# A minibinder and the side chains at its interface

The target was an AAA ATPase central domain protein from Cyanophyceae.

Target sequence: MKTVEQLRTRIRELSKQAVELRRKGSQVYETNQEQAKHFRQQAREAMKRCQVLIQELKRQQTHS

Starting binder sequence: MSGLEFLERLYESSPEFRENYDKSHMFDEDMINFLAWLADNLSNEDLAEIFRDWAKAFGDDPGQRAATIFLRSFIAYREAQQ

Every structure and binding effect described here was predicted by computation, not measured.

## Helix 4 beside target K16

The first mutant, with the binder swap A57T, was predicted to be about indistinguishable from the parent sequence, meaning the best design so far. Alanine in helix 4 had rested against target K16, and threonine did the same. Small gains in contact elsewhere made no evident difference, and the swap was dropped.

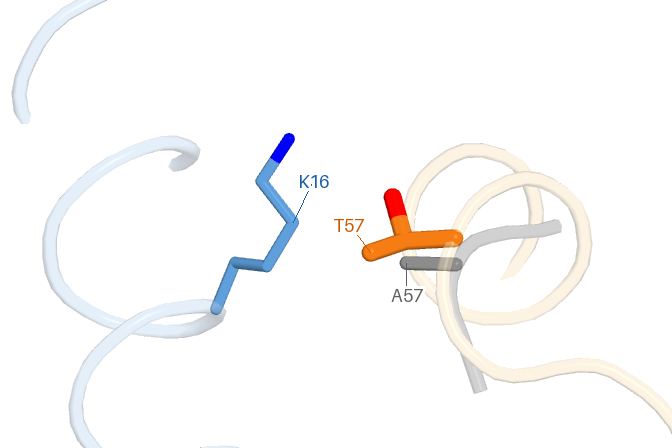
A57T beside target K16, with the old side chain gray, the new one orange and the target residue blue. The close-ups each come from a single predicted structure, whose polar contacts are dashed; some don't hold up in repeat predictions, and the text doesn't count them.

The modelled interaction between the target and the A57Q mutant was also essentially unaffected. Glutamine added a hydrogen bond to target K16, while binder F58 lost contact with target R23. Exposed hydrogen bonds compete with water, which may explain the lack of benefit. Alanine stayed.

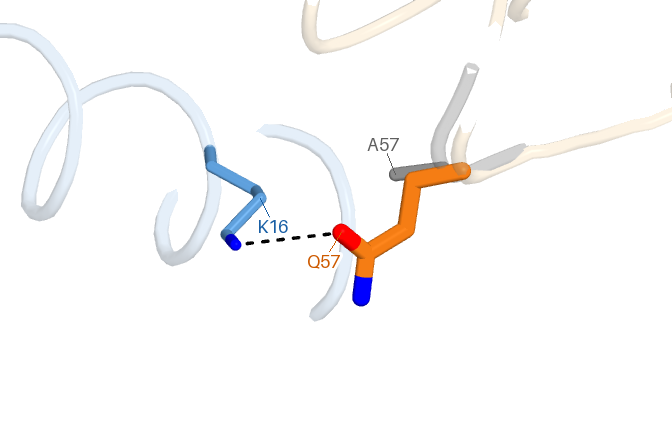
A57Q beside target K16.

## Helix 3 and its neighbours

With M26L, F34K and E49D installed, the binder was predicted to be far inferior, and it could not be placed reliably on the target. In the parent sequence, loop residue M26 had touched target R22 and R23, and E49 had paired with target R12. F34, in helix 3, had lain against target S15, A18, M47 and C50. Burying a lysine in that largely nonpolar patch was a plausible cost, though no swap was isolated.

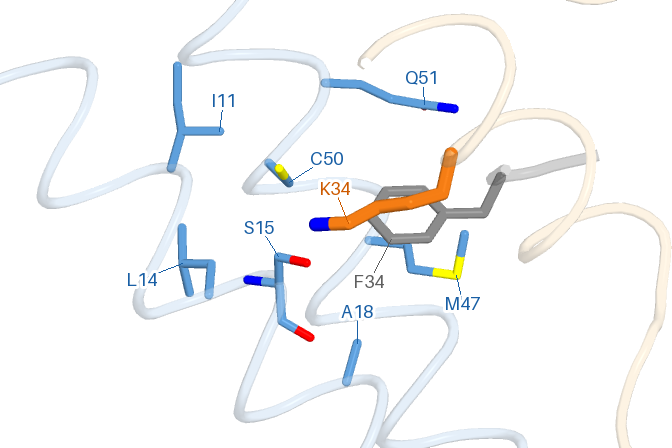
F34K among target I11, L14, S15, A18, M47, C50 and Q51.

In the prediction, F34V, L38R and N41Y together seemed to hurt binding badly, and again no dependable complex emerged. Valine shrank the side chain at 34, arginine put a charge where leucine had grazed target C50 and I54, and tyrosine replaced the hydrogen-bonding partner of target K58. None of these helix 3 swaps was kept.

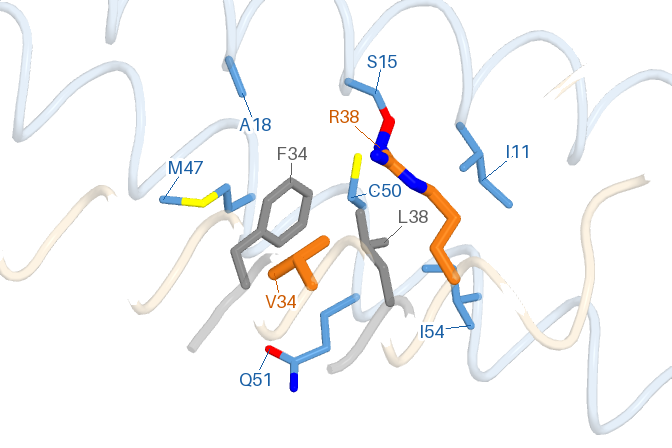
F34V and L38R near target I11, S15, A18, M47, C50, Q51 and I54.

For H25F, L38F and I50F, the computed verdict was much weaker binding than the parent sequence. Loop residue 25 still formed backbone hydrogen bonds but lost its packing against target S26 and Y29. F38 reached target S15 and I54, and F50 met target R8, I11 and R12, where the original residues had made only glancing contact. The rings may have crowded the interface: more contact need not mean a better fit.

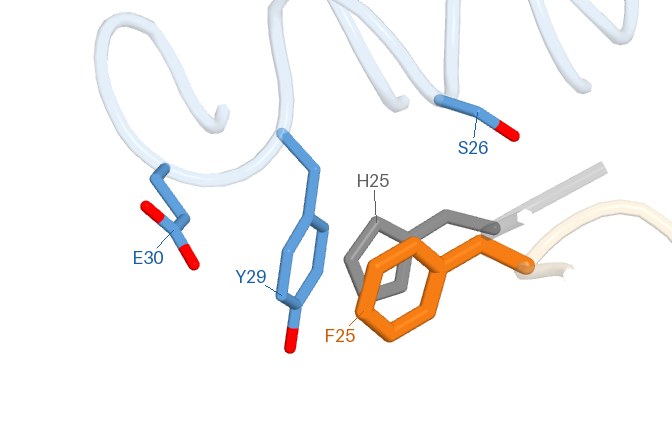
H25F near target S26, Y29 and E30.

The mutant with M26Q, D30Q and D46Y was flagged in the modelling as probably looser than the parent sequence. Q26 preserved the backbone hydrogen bond to target R22. However, Q30 gave up salt bridges to target R40 and R44, and Y46 gave up the bridge to target R8. New hydrogen bonds, packing and a bridge from binder E49 to target R8 apparently did not compensate.

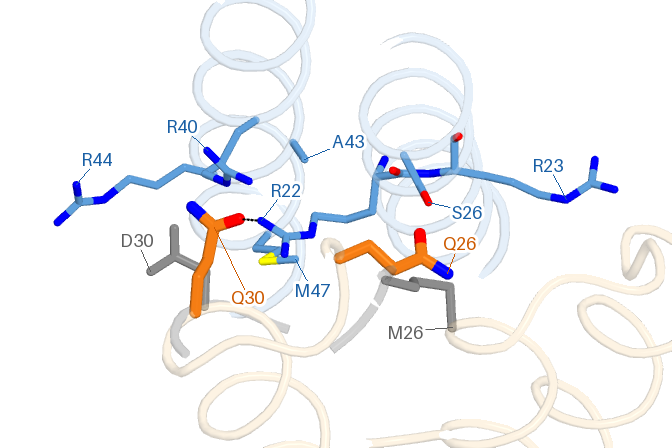
M26Q and D30Q near target R22, R23, S26, R40, A43, R44 and M47.

## Across helices 3, 4 and 5

The predicted interaction with the target benefited from L4R, W37I and E49L, and this mutant became the parent sequence. Position 4, in helix 1, had no steady target contact in either form. I37 retained target Q51 but lost the tryptophan's reach to target I54 and Q55, while L49 lay along target R12 without the former salt bridge. Nearby, binder N41 settled against target I54 and K58, and binder E45 paired with target R8. These adjustments may have helped, but no single swap could take the credit.

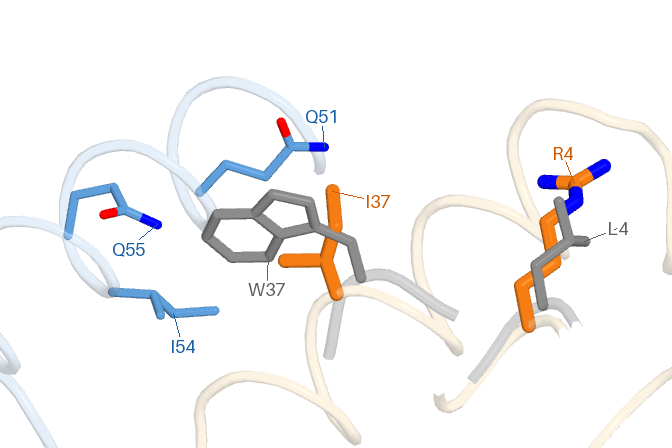
W37I and L4R, with target Q51, I54 and Q55.

With Q64V installed, the design was predicted to be a superior binder, and the swap was carried forward. Glutamine in helix 5 had made no lasting contact, whereas valine met target V19. Covering that nonpolar side chain probably outweighed the losses elsewhere, which included the salt bridge from binder D61 to target R23.

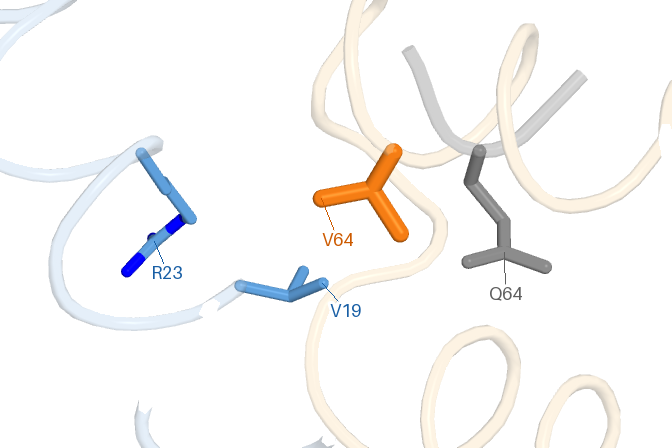
Q64V near target V19 and R23.

F34L alone seemed to hurt modelled binding, so phenylalanine stayed. Its ring had spanned target S15, A18, M47 and C50, and of these leucine reached only M47. Binder D53 also lost its salt bridge to target R12. Since leucine is nonpolar too, this single swap suggested that the patch needed the ring's size and shape.

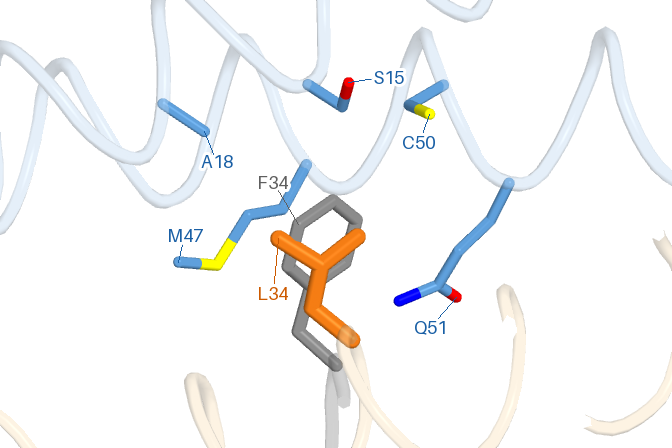
F34L among target S15, A18, M47, C50 and Q51.

For I37N, L49E and F58D, the computed call was greatly weakened binding. N37 still touched target Q51, and E49 regained its salt bridge to target R12. D58, in helix 4, lost the ring's contacts with target K16, E20 and R23. Such long charged side chains have nonpolar stems, and uncovering them may have contributed to the decline.

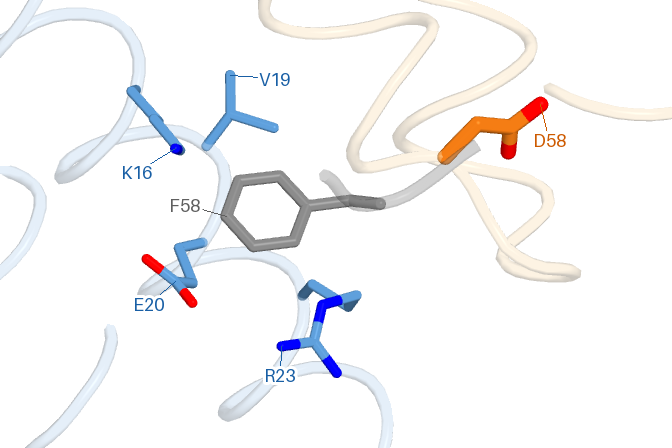
F58D near target K16, V19, E20 and R23.

## The ends of helix 3

D30E was flagged as probably no different from the parent sequence in predicted binding. The longer acid kept the salt bridge to target R44 and added another to target R22, while binder W54 lost its hydrogen bond to the backbone of target S15. Either acid appeared to suit this basic neighbourhood, and aspartate remained.

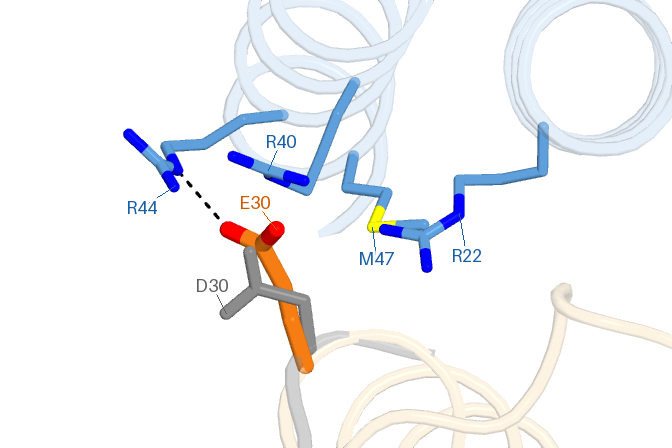
D30E near target R22, R40, R44 and M47.

The computed interaction between the target and the N41Y mutant was about unchanged. Tyrosine lay against target I54 and K58 as asparagine had, but without the hydrogen bond to the lysine. That bond therefore looked dispensable, although the swap was not adopted.

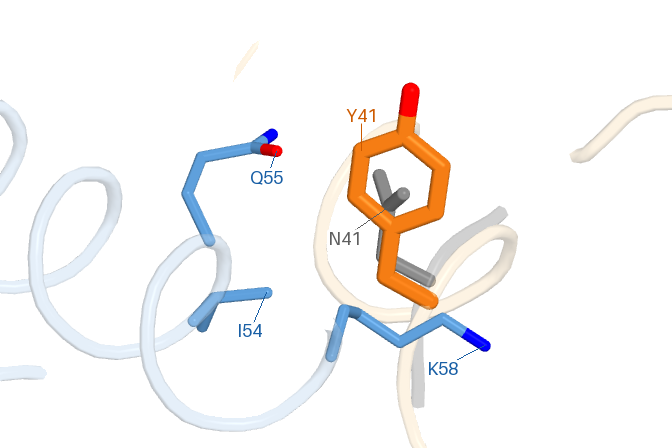
N41Y near target I54, Q55 and K58.

## The central helices and the periphery

With F34V, D53E and W54Q in place, the binder was expected to be far inferior, and its position on the target was unresolved. In the parent sequence, D53 had paired with target R12, while W54 had covered target S15, K16 and V19 and hydrogen-bonded to the serine's backbone. Removing large rings from both helix 3 and helix 4 probably took away much of the central packing.

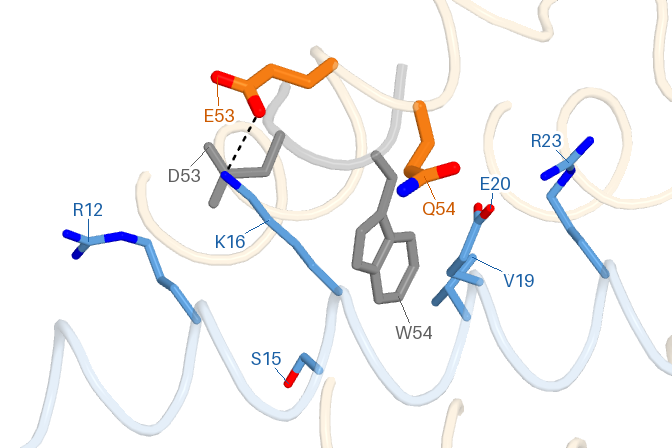
W54Q and D53E near target R12, S15, K16, V19, E20 and R23.

G3A seemed neutral for predicted binding and was not kept. Neither residue at this helix 1 position made steady contact with the target. Binder W54 again lost its hydrogen bond to target S15 without evident cost, hinting that the bond was a minor part of its role.

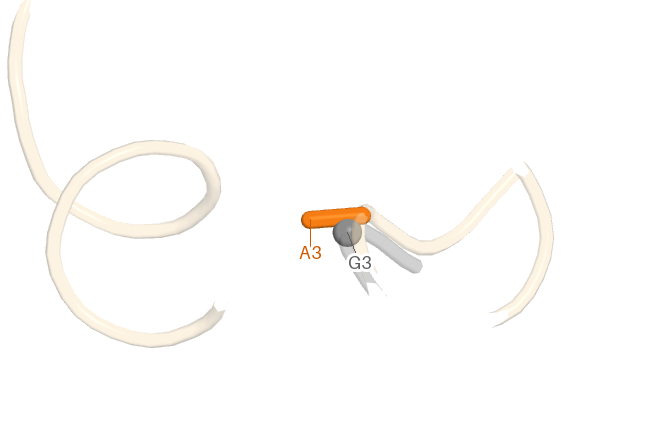
G3A, with no target residue close enough to be drawn.

For D46Q, the computed verdict was binding about equal to the parent sequence, which stayed as it was. In helix 4, glutamine exchanged the salt bridge with target R8 for a hydrogen bond to its backbone and still lay against it. Binder E45 lost its bridge too, so charge pairing with this arginine appeared optional.

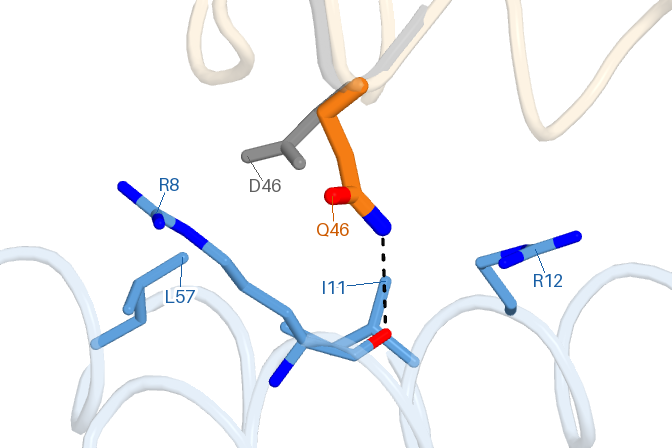
D46Q near target R8, I11, R12 and L57.

The mutant with E45Q, D53E and W54Q was flagged by the prediction as probably much looser. The salt bridges from position 45 to target R8 and from 53 to target R12 disappeared, and Q54 held on to target V19 alone. F34 was intact this time, so changes in helix 4 sufficed for a large decline, though their shares could not be separated.

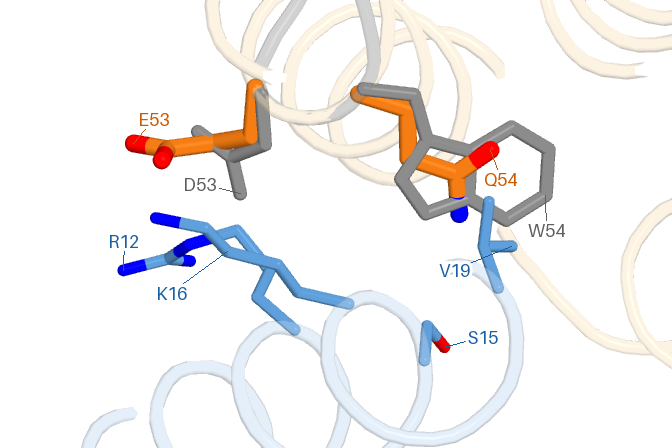
W54Q and D53E near target R12, S15, K16 and V19.

The modelled interaction suffered greatly with F34R, N41L and D60G. R34 left target S15, A18 and C50 and lay along target M47, K48 and Q51, hydrogen-bonding to the last. The binder shifted, and its H25 came away from target S26 and Y29. L41 still touched target I54 and K58, and loop position 60 had no steady contact either way, making the arginine the likeliest cause.

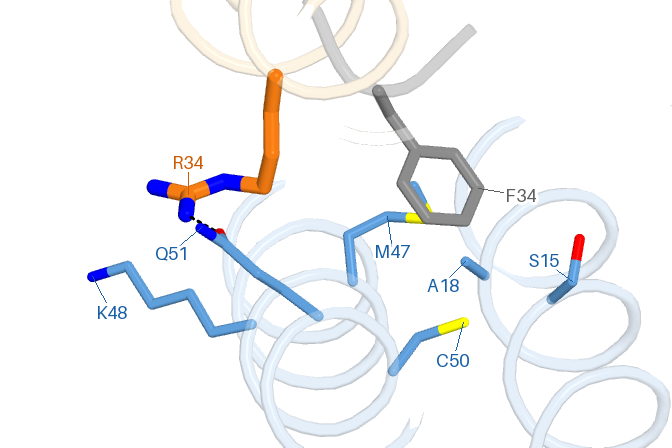
F34R among target S15, A18, M47, K48, C50 and Q51.

With E45L installed, the design was predicted to be an equivalent binder. Leucine only brushed target R8, where glutamate had formed a salt bridge, again suggesting that this pairing contributed little. The parent sequence was retained.

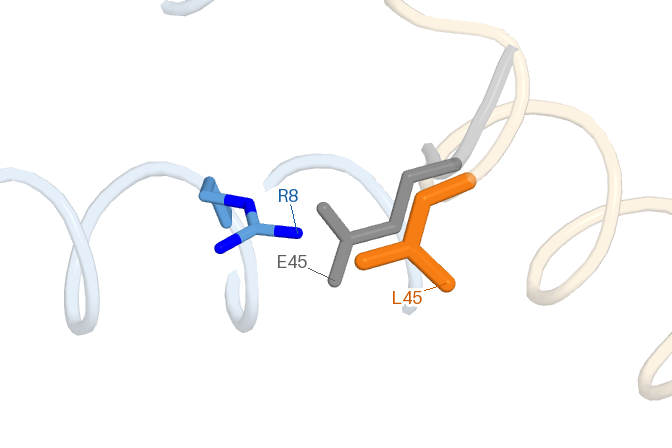
E45L beside target R8.

I37S, F58G and R72L together seemed to hurt computed binding and were dropped. S37 only grazed target Q51 and I54, and position 72 in helix 5 had no steady contact before or after. G58 lost target K16 and E20 and scarcely reached target R23. The missing ring, perhaps with glycine's tendency to loosen helices, offered a reasonable explanation.

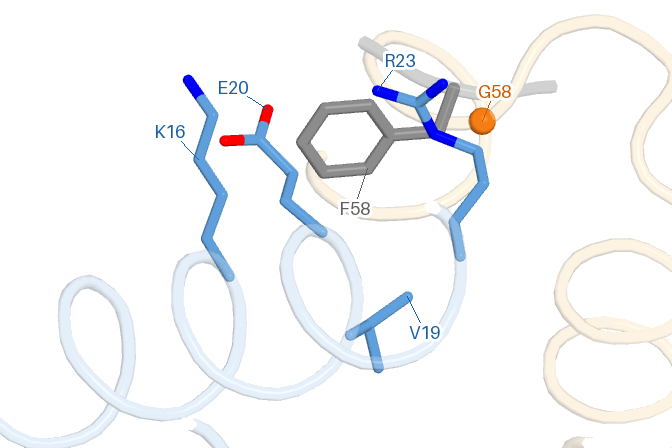
F58G near target K16, V19, E20 and R23.

## The interface as a whole

The best design in the series carried L4R, W37I, E49L and Q64V, and its predicted binding ranked far above that of the starting sequence.

Final binder sequence: MSGREFLERLYESSPEFRENYDKSHMFDEDMINFLAILADNLSNEDLALIFRDWAKAFGDDPGVRAATIFLRSFIAYREAQQ

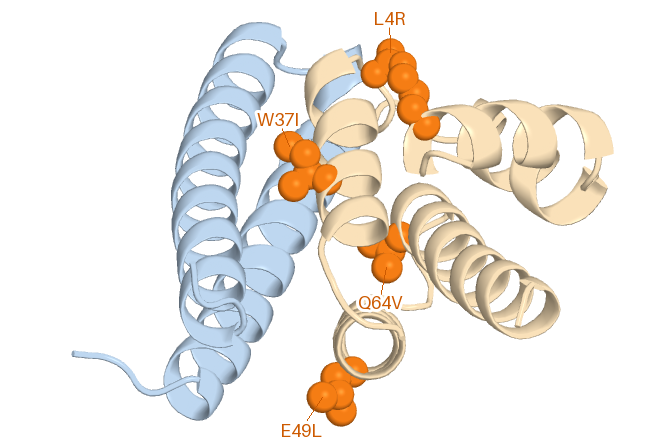
The final complex, with the target pale blue, the binder pale orange and the side chains that differ from the start as orange spheres.

The predictions favored an aromatic centre on the binder: F34 against target A18, M47 and C50, W54 over target S15, K16 and V19, and F58 along target K16, E20 and R23. The evidence was cleanest for F34, since W54 and F58 were changed only alongside other residues. A small nonpolar valine at 64 helped beside target V19, while I37 and L49 were favored as a group with binder R4.

Around that centre, binder H25 and M26 made backbone hydrogen bonds to target S26 and R22, and acids at 28, 30 and 53 paired with target R22, R44 and R12. Binder positions 3, 41, 45, 46 and 57 tolerated the single swaps tried, as did 30 when it stayed acidic. The predictions disfavored a smaller side chain at 34, along with combinations that put charge there, removed the rings at 54 or 58, enlarged 38 and 50, or neutralized both 30 and 46.